Side-chain replacements in a nanobody designed against a bacterial HEPN domain-containing protein

Target, the HEPN domain-containing protein: MNAIKDDLTKGWLIKAKRDLLSARQLAQGPAPLLDTAAYHCQQAGEKAIKGFLVFHDIRFEKTHDLDVLISQAAEIETGFLACRQAGRILTPLAVAFRYPGDYIEPELEEYQEAFSAAQEIYDFVTDLLPERLNA

Starting nanobody (VHH): EVQLLESGGGEVQPGGSLRLSCAASGFISSSAPMSWYRQAPGKQREWVSTIGSGGRTYYAESVKGRFTISRDNAKNTLYLQMSSLRAEDTAVYYCAALLHSKKTGDTRRYWGQGTLVTVKP

A model of the two together, with the target as the first chain:
Amino acid sequence: MNAIKDDLTKGWLIKAKRDLLSARQLAQGPAPLLDTAAYHCQQAGEKAIKGFLVFHDIRFEKTHDLDVLISQAAEIETGFLACRQAGRILTPLAVAFRYPGDYIEPELEEYQEAFSAAQEIYDFVTDLLPERLNA
Amino acid sequence: EVQLLESGGGEVQPGGSLRLSCAASGFISSSAPMSWYRQAPGKQREWVSTIGSGGRTYYAESVKGRFTISRDNAKNTLYLQMSSLRAEDTAVYYCAALLHSKKTGDTRRYWGQGTLVTVKP
Repeated sequence: MNAIKDDLTKGWLIKAKRDLLSARQLAQGPAPLLDTAAYHCQQAGEKAIKGFLVFHDIRFEKTHDLDVLISQAAEIETGFLACRQAGRILTPLAVAFRYPGDYIEPELEEYQEAFSAAQEIYDFVTDLLPERLNA
Repeated sequence: EVQLLESGGGEVQPGGSLRLSCAASGFISSSAPMSWYRQAPGKQREWVSTIGSGGRTYYAESVKGRFTISRDNAKNTLYLQMSSLRAEDTAVYYCAALLHSKKTGDTRRYWGQGTLVTVKP
């Protein structure tokens, strides 16, 4: 019975999609919150890869380091190695704006690069999983 | 029974082009992600390209801009159009499909037998 695994996998993908939607919402409007939007881009990529790993019964450490997660996913599908640059773009964004003294607002182009990286990872994951699990 | 049969390999000069085909049977090719892999002599099999069931395409950095993956759903056939070929592209090219069984929940990767591409130095 894979119903529990399907529910867990779908849960990760739903959360990842909500992170992408949140990032886009936060980046729009007259006073965009690009630091927070970029954080959600990292979260979307992380959660998408974790969904893939859950589907394939791979345990993973609690980590924001996408290179670690991508390396695990590549053991199942080596095409994940093409996502390494996207992972390198996203990984620092998990902590980059966490503390008040470290606050440097990303430029719009930096956010757009992060969103494209997150979308790339999300799409790759969902294209490799059964359609019944698409969020 | 799931089967994948590659064809279209051969010898080509540097800068040349080839189109590889992979005839699929035993499943509907548009319902599954399908991929090309390659294995050069003495090297591990490496991923080249994937087309998802929804038609999105993905490429290894080493082939981006030179190779195009596509699928003809009416013929149940996967293609790899290769251009600007280099000596480093010499390899046996494999078609693969990732099938998700609705009845069992199992996921399996199926492989073709491969087709040799040789780019003369």

The site was largely helical, with acidic side chains alongside hydrophobic ones. Binder framework residues Tyr37 and Trp47 met target Glu77 through Ala82. In CDR2, Arg56 and Tyr58 engaged target Asp123, Phe124 and Asp127, while in CDR3, His100 lay against target Phe55, Leu129 and Pro130. Numbering is sequential along each chain, not an antibody scheme. All structures and binding effects here were computed and would need confirming by experiment.

The first round made K103T/G105S in CDR3, where neither original residue had a lasting target contact. The calculation favored the pair, and it became the working design. Ser105 hydrogen-bonded to target Asp6 and rested on Phe55, while binder Ser31, Gly54 and Ser101 gained bonds to target Glu131, Asp127 and Arg132, respectively. The added hydroxyl plausibly helped, though the two replacements were not separated.

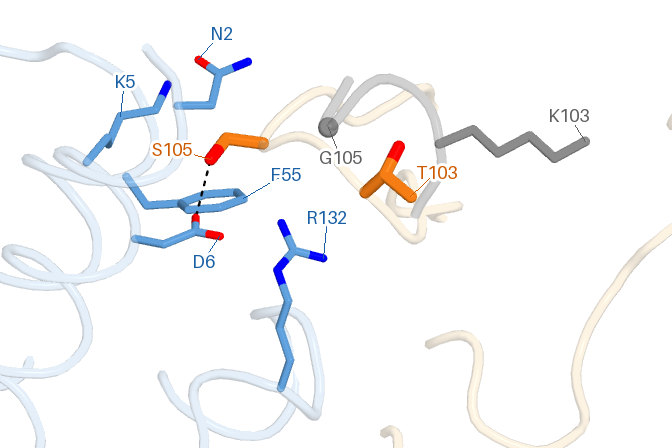
G105S and K103T near target Asp6, Phe55 and Arg132, with old side chains gray, new ones orange and target residues blue. The close-ups each come from a single predicted structure, whose polar contacts are dashed; the discussion ignores those that don't recur across predictions.

Round 2 tried S31K/S101P/R109S. Ser31 had bonded to target Glu131, the Ser101 backbone to target Arg132, and Arg109 to target Ile76 and, through a salt bridge, Glu77. The predicted effect was strongly negative, and no reliable complex emerged. Losing the charge pair or constraining CDR3 with proline could each have contributed.

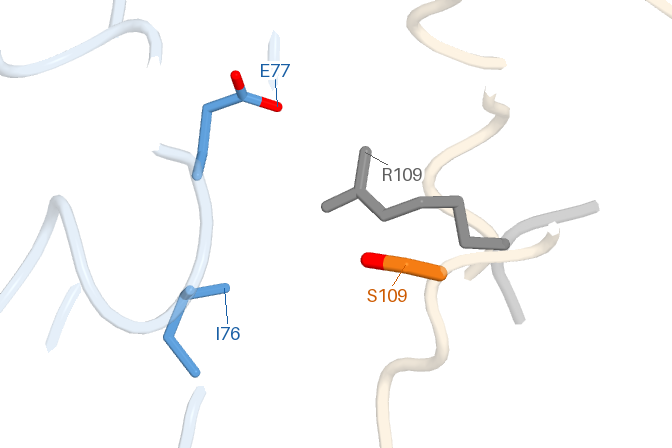
R109S beside target Ile76 and Glu77.

Next came L98H, at a CDR3 leucine that only grazed target Leu128. It was expected to reduce affinity greatly. The binder could not be placed with confidence; perhaps a polar ring was a poor substitute for a hydrophobic side chain supporting the loop.

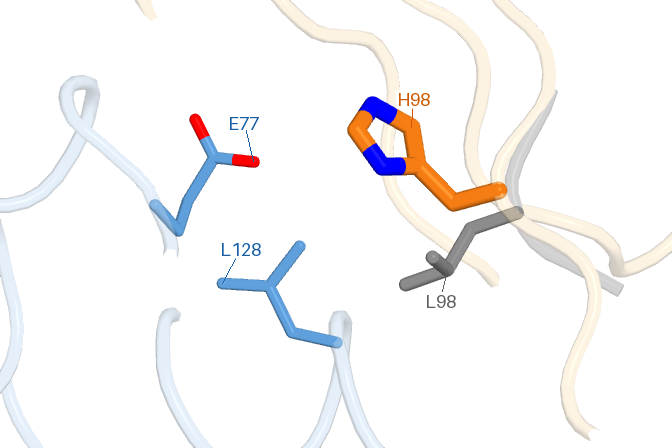
L98H with target Glu77 and Leu128.

In round 4, S29F changed a CDR1 serine with no regular target partner. The predicted effect was positive, and the replacement was carried forward. Phe29 made no steady contact either, suggesting an indirect effect on loop shape. Binder Ser53 took over from Ser31 in bonding to target Glu131, and Thr103 gained a backbone bond to target Met1, while binder Pro33 and Gly54 lost contacts.

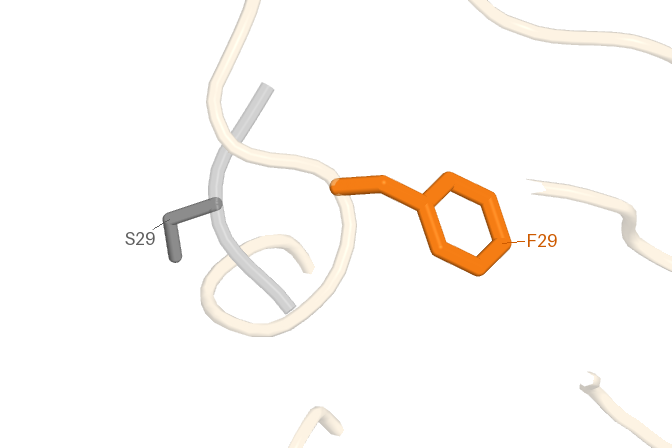
S29F, with no target residue near enough to draw.

S53H then replaced the CDR2 serine bonded to target Glu131. The calculation disfavored it. His53 kept that bond, added one to the target Thr126 backbone and leaned on Asp127 and Glu131. However, binder Leu98 lost its packing on target Leu128, and Ser105 its bond to target Asp6, so the larger ring may have shifted the binder at CDR3's expense.

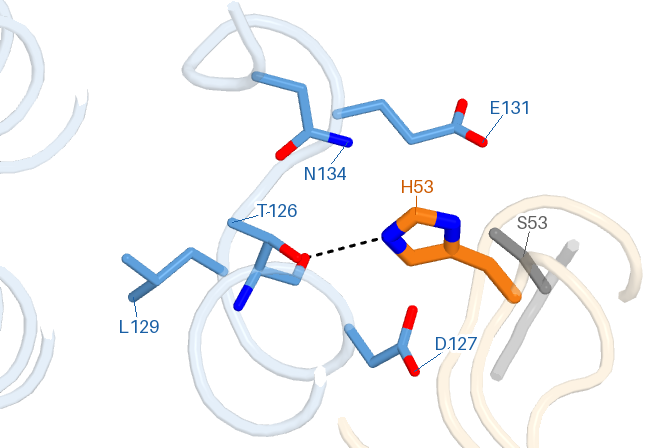
S53H among target Thr126, Asp127 and Glu131.

Round 6 combined R56K/L98Y/S105W. Arg56 had formed salt bridges with target Asp123 and Asp127, Leu98 had lain on target Leu128, and Ser105 had met target Asp6 and Phe55. A large reduction in affinity was expected. No dependable pose was found, possibly because the bulky aromatics crowded the interface.

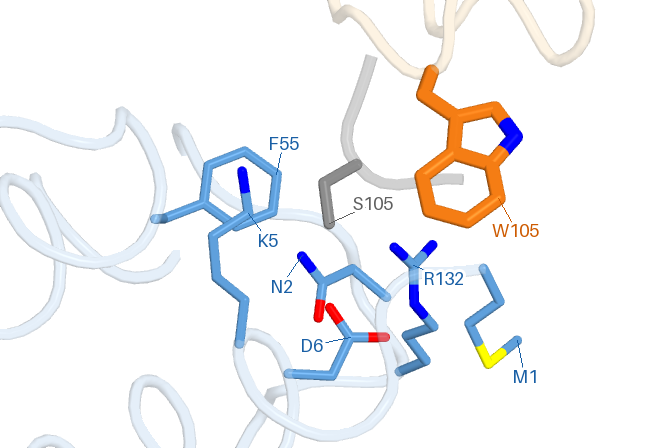
S105W overlaid on the working design's pose, near target Asp6 and Phe55.

S53K/T103E/S105A altered the binder residues hydrogen-bonded to target Glu131, Met1 and Asp6, respectively. This set was strongly disfavored. Lys53 reached the target backbone at Thr126 and Leu129 but only rested against Glu131, Glu103 scarcely met target Met1, and Ala105 lay against that methionine. Binder backbone bonds to target Arg132 also vanished, suggesting that CDR3 had lost its polar anchoring.

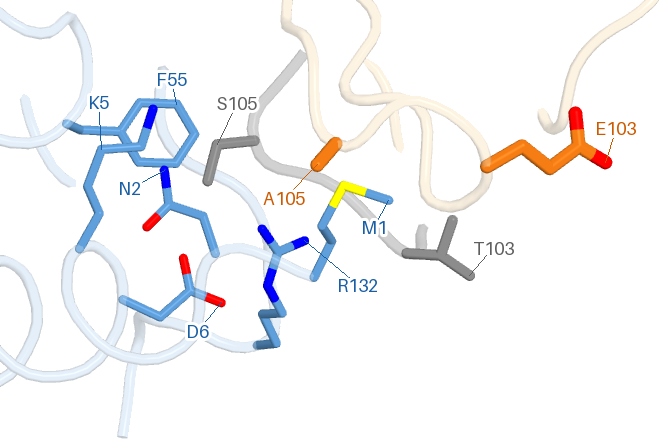
S105A and T103E near target Met1, Asp6 and Arg132.

Round 8 made S53I/T104E/S105T. The serines had bonded to target Glu131 and Asp6, and the Thr104 backbone to target Arg132. The predicted effect was large and negative. Ile53 merely touched target Glu131, Glu104 had no stable partner, and Thr105 sat against target Asn2. New packing elsewhere apparently could not repay the lost hydrogen bonds.

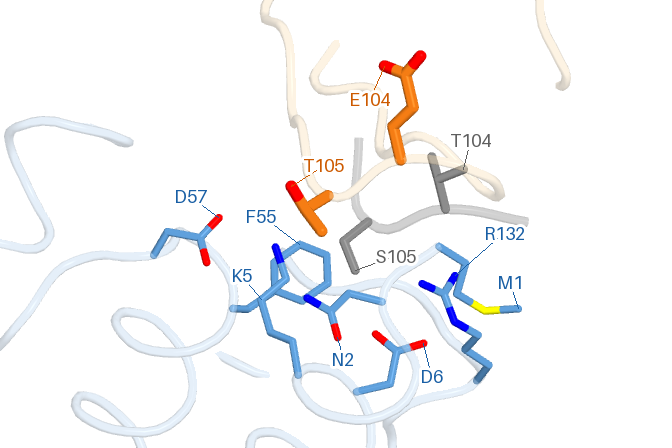
S105T and T104E near target Asn2, Asp6 and Arg132.

G52H/T103Y/T104I followed. Gly52 had brushed target Asp127, and the threonine backbones had bonded to target Met1 and Arg132. The calculation heavily disfavored the variant and left its placement uncertain. All three replacements added bulk, so crowding was plausible, but none could be singled out.

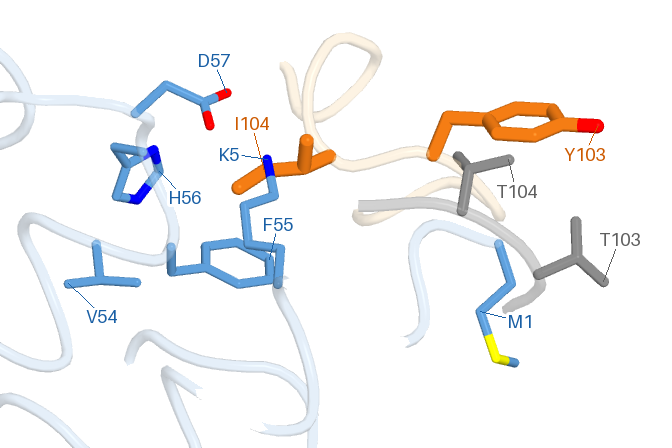
T104I and T103Y overlaid on the working design's pose, near target Met1, Lys5 and Phe55.

Round 10 applied R56K/S105R to the arginine bridging target Asp123 and Asp127 and the serine meeting target Asp6 and Phe55. The pair was expected to reduce affinity sharply. Lys56 kept only the Asp123 interaction. Arg105 formed a salt bridge with target Asp6 but came close to target Arg132, and hydrogen bonds were lost elsewhere. Lysine's shorter reach and repulsion between the arginines were both possible costs.

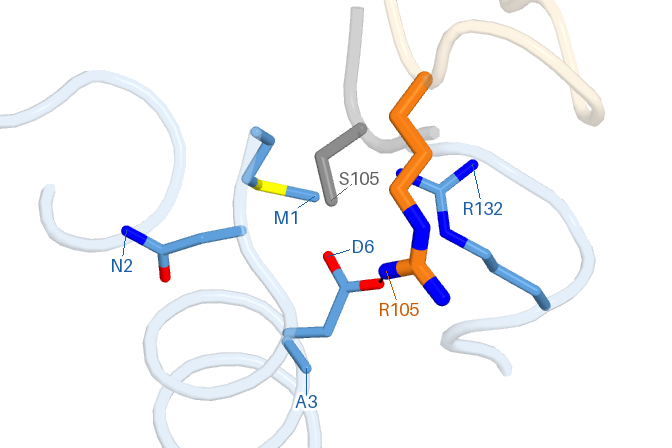
S105R near target Asp6 and Arg132, with the earlier binder laid onto the new pose.

T103V exchanged a hydroxyl for a methyl at the residue whose backbone bonded to target Met1. Its predicted effect was negative. Val103 had no lasting contact, and binder bonds to target Glu131 and Arg132 disappeared. Since the two side chains are similar in shape, threonine's polarity may have helped arrange the loop.

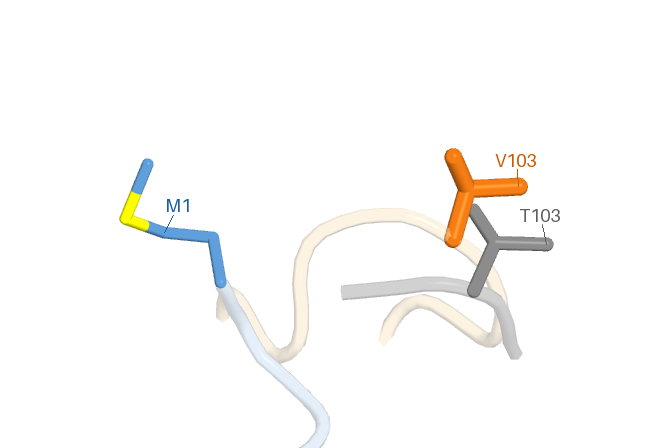
T103V beside target Met1.

Round 12 tested S53T/S105G/T107V. Ser53 had bonded to target Glu131, Ser105 had met target Asp6 and Phe55, and Thr107 had skimmed that phenylalanine. The calculation strongly disfavored the set and gave no trustworthy complex. Glycine removed the hydroxyl facing Asp6, though the other replacements may also have mattered.

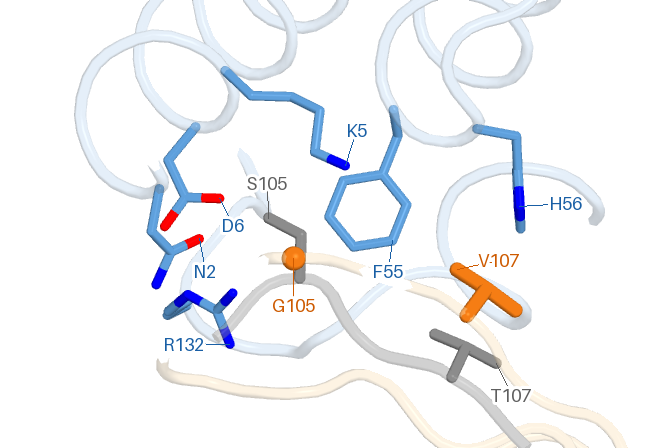
S105G and T107V near target Asp6, Phe55 and His56.

Y58L replaced a CDR2 tyrosine that lay on target Phe124 and Asp127 and hydrogen-bonded to Asp127 and the backbone of Asp123 and Phe124. Affinity was expected to fall steeply. No binding geometry could be assigned with confidence, probably because leucine offered neither a flat ring nor a side-chain hydrogen bond donor.

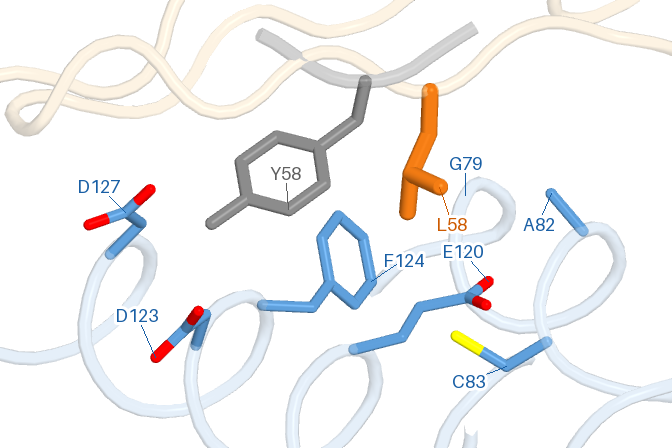
Y58L facing target Asp123, Phe124 and Asp127.

Round 14 made I28T/Y58H/H100F. Ile28 had no steady contact, Tyr58 had engaged target Asp123, Phe124 and Asp127, and His100 had bonded to the target Leu128 backbone while touching Leu129 and Pro130. The set was expected to enhance affinity and became the working design. His58 kept a bond to target Asp127 and lay against Asp123 and Phe124. Phe100 gave up the backbone bond but covered target Phe55, Leu128, Leu129 and Pro130, and binder Trp47 and Thr107 gained packing on target Phe124 and Phe55, respectively. Fuller hydrophobic coverage was a likely reason, although no replacement was isolated.

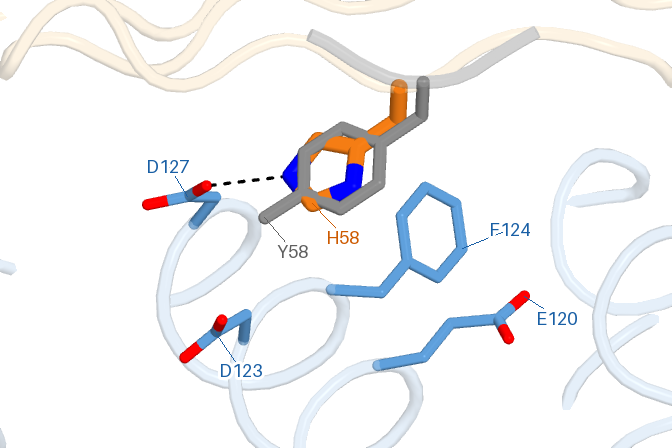
Y58H with target Asp123, Phe124 and Asp127.

S105L changed only the serine at target Asp6 and Phe55. It was disfavored by the calculation. Leu105 touched target Asn2, Lys5, Asp6 and Phe55, but its side chain could not hydrogen-bond, and binder Thr104 lost its backbone bond to target Arg132. Broader contact seemed to be worth less here than a small hydroxyl.

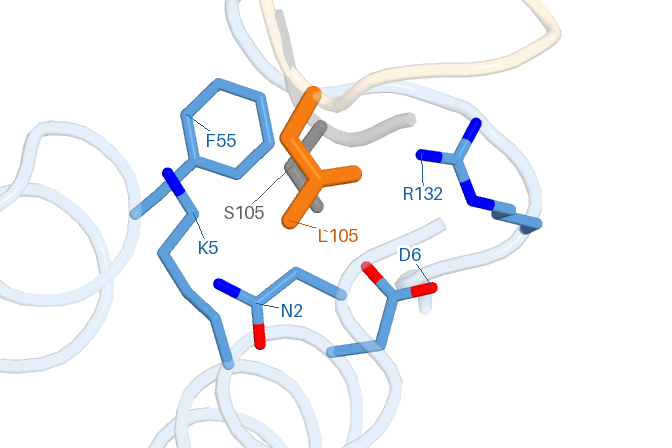
S105L among target Asn2, Lys5, Asp6 and Phe55.

In round 16, S53L/Y59F/R109K changed the serine bonded to target Glu131, a tyrosine just reaching target Ala82, and the arginine paired with target Glu77. The predicted effect was negative. Phe59 and Lys109 preserved their predecessors' contacts, whereas Leu53 touched Glu131 without bonding and binder Ser105 lost its bond to target Asp6. Those polar losses may explain the result.

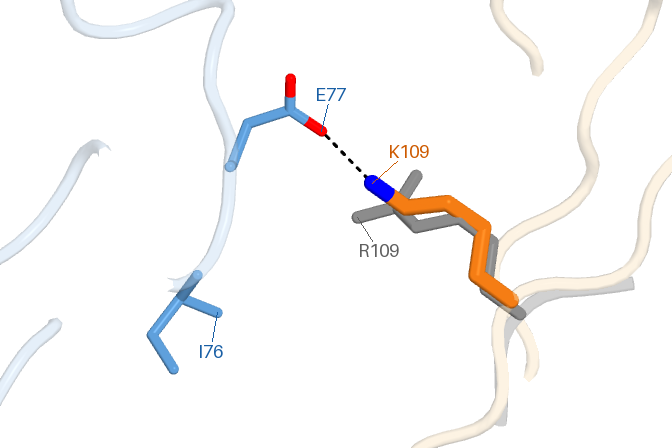
R109K beside target Ile76 and Glu77.

Round 17 tried P33H/H58I/T103R. Pro33 and Thr103 had only glancing contact with target Asp127 and Met1, respectively, while His58 had bonded to Asp127 and rested on target Asp123 and Phe124. The calculation disfavored this set by a wide margin and settled on no reliable pose. Losing the polar ring at position 58 would fit the Y58L result, though the other replacements could have contributed.

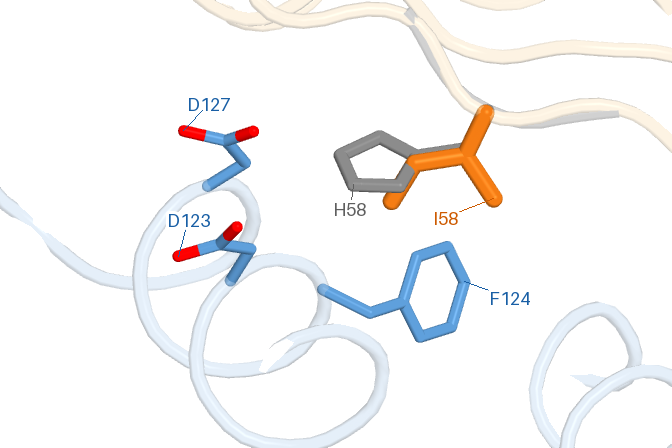
H58I overlaid on the working design's pose, near target Asp123, Phe124 and Asp127.

The best design overall was that of round 14, carrying I28T/S29F/Y58H/H100F/K103T/G105S. It was strongly favored over the start, and its interface was predicted with confidence.

Final sequence: EVQLLESGGGEVQPGGSLRLSCAASGFTFSSAPMSWYRQAPGKQREWVSTIGSGGRTHYAESVKGRFTISRDNAKNTLYLQMSSLRAEDTAVYYCAALLFSKTTSDTRRYWGQGTLVTVKP

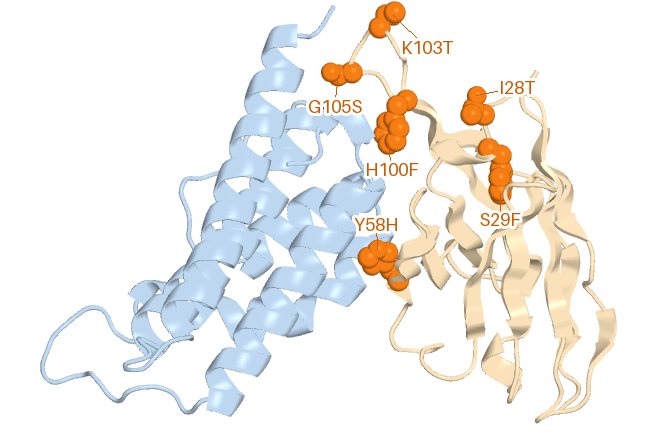
The final complex, with the target pale blue, the binder pale orange and side chains that differ from the start as orange spheres.

The predictions favored a binder that met this target's acids with well-fitted polar groups: Arg56 at target Asp123 and Asp127, Tyr37 and Arg109 at target Glu77, and the small Ser53 and Ser105 at target Glu131 and Asp6. Binder position 58 did best with a ring able to hydrogen-bond, histidine or tyrosine. The target's hydrophobic surface was covered by binder Trp47 on Phe124, binder Leu98 on Leu128, and binder Phe100 across Phe55 and Leu128 to Pro130. Binder Phe29 and Thr103 appeared to help through loop shape, and the Thr104 backbone held target Arg132.

The calculations argued against aliphatic residues at binder position 58, histidine at 98, valine at 103 and larger side chains at 53 or 105. Extra local contact was generally disfavored when it came with the loss of CDR3's hydrogen bonds to target Asp6 or Arg132.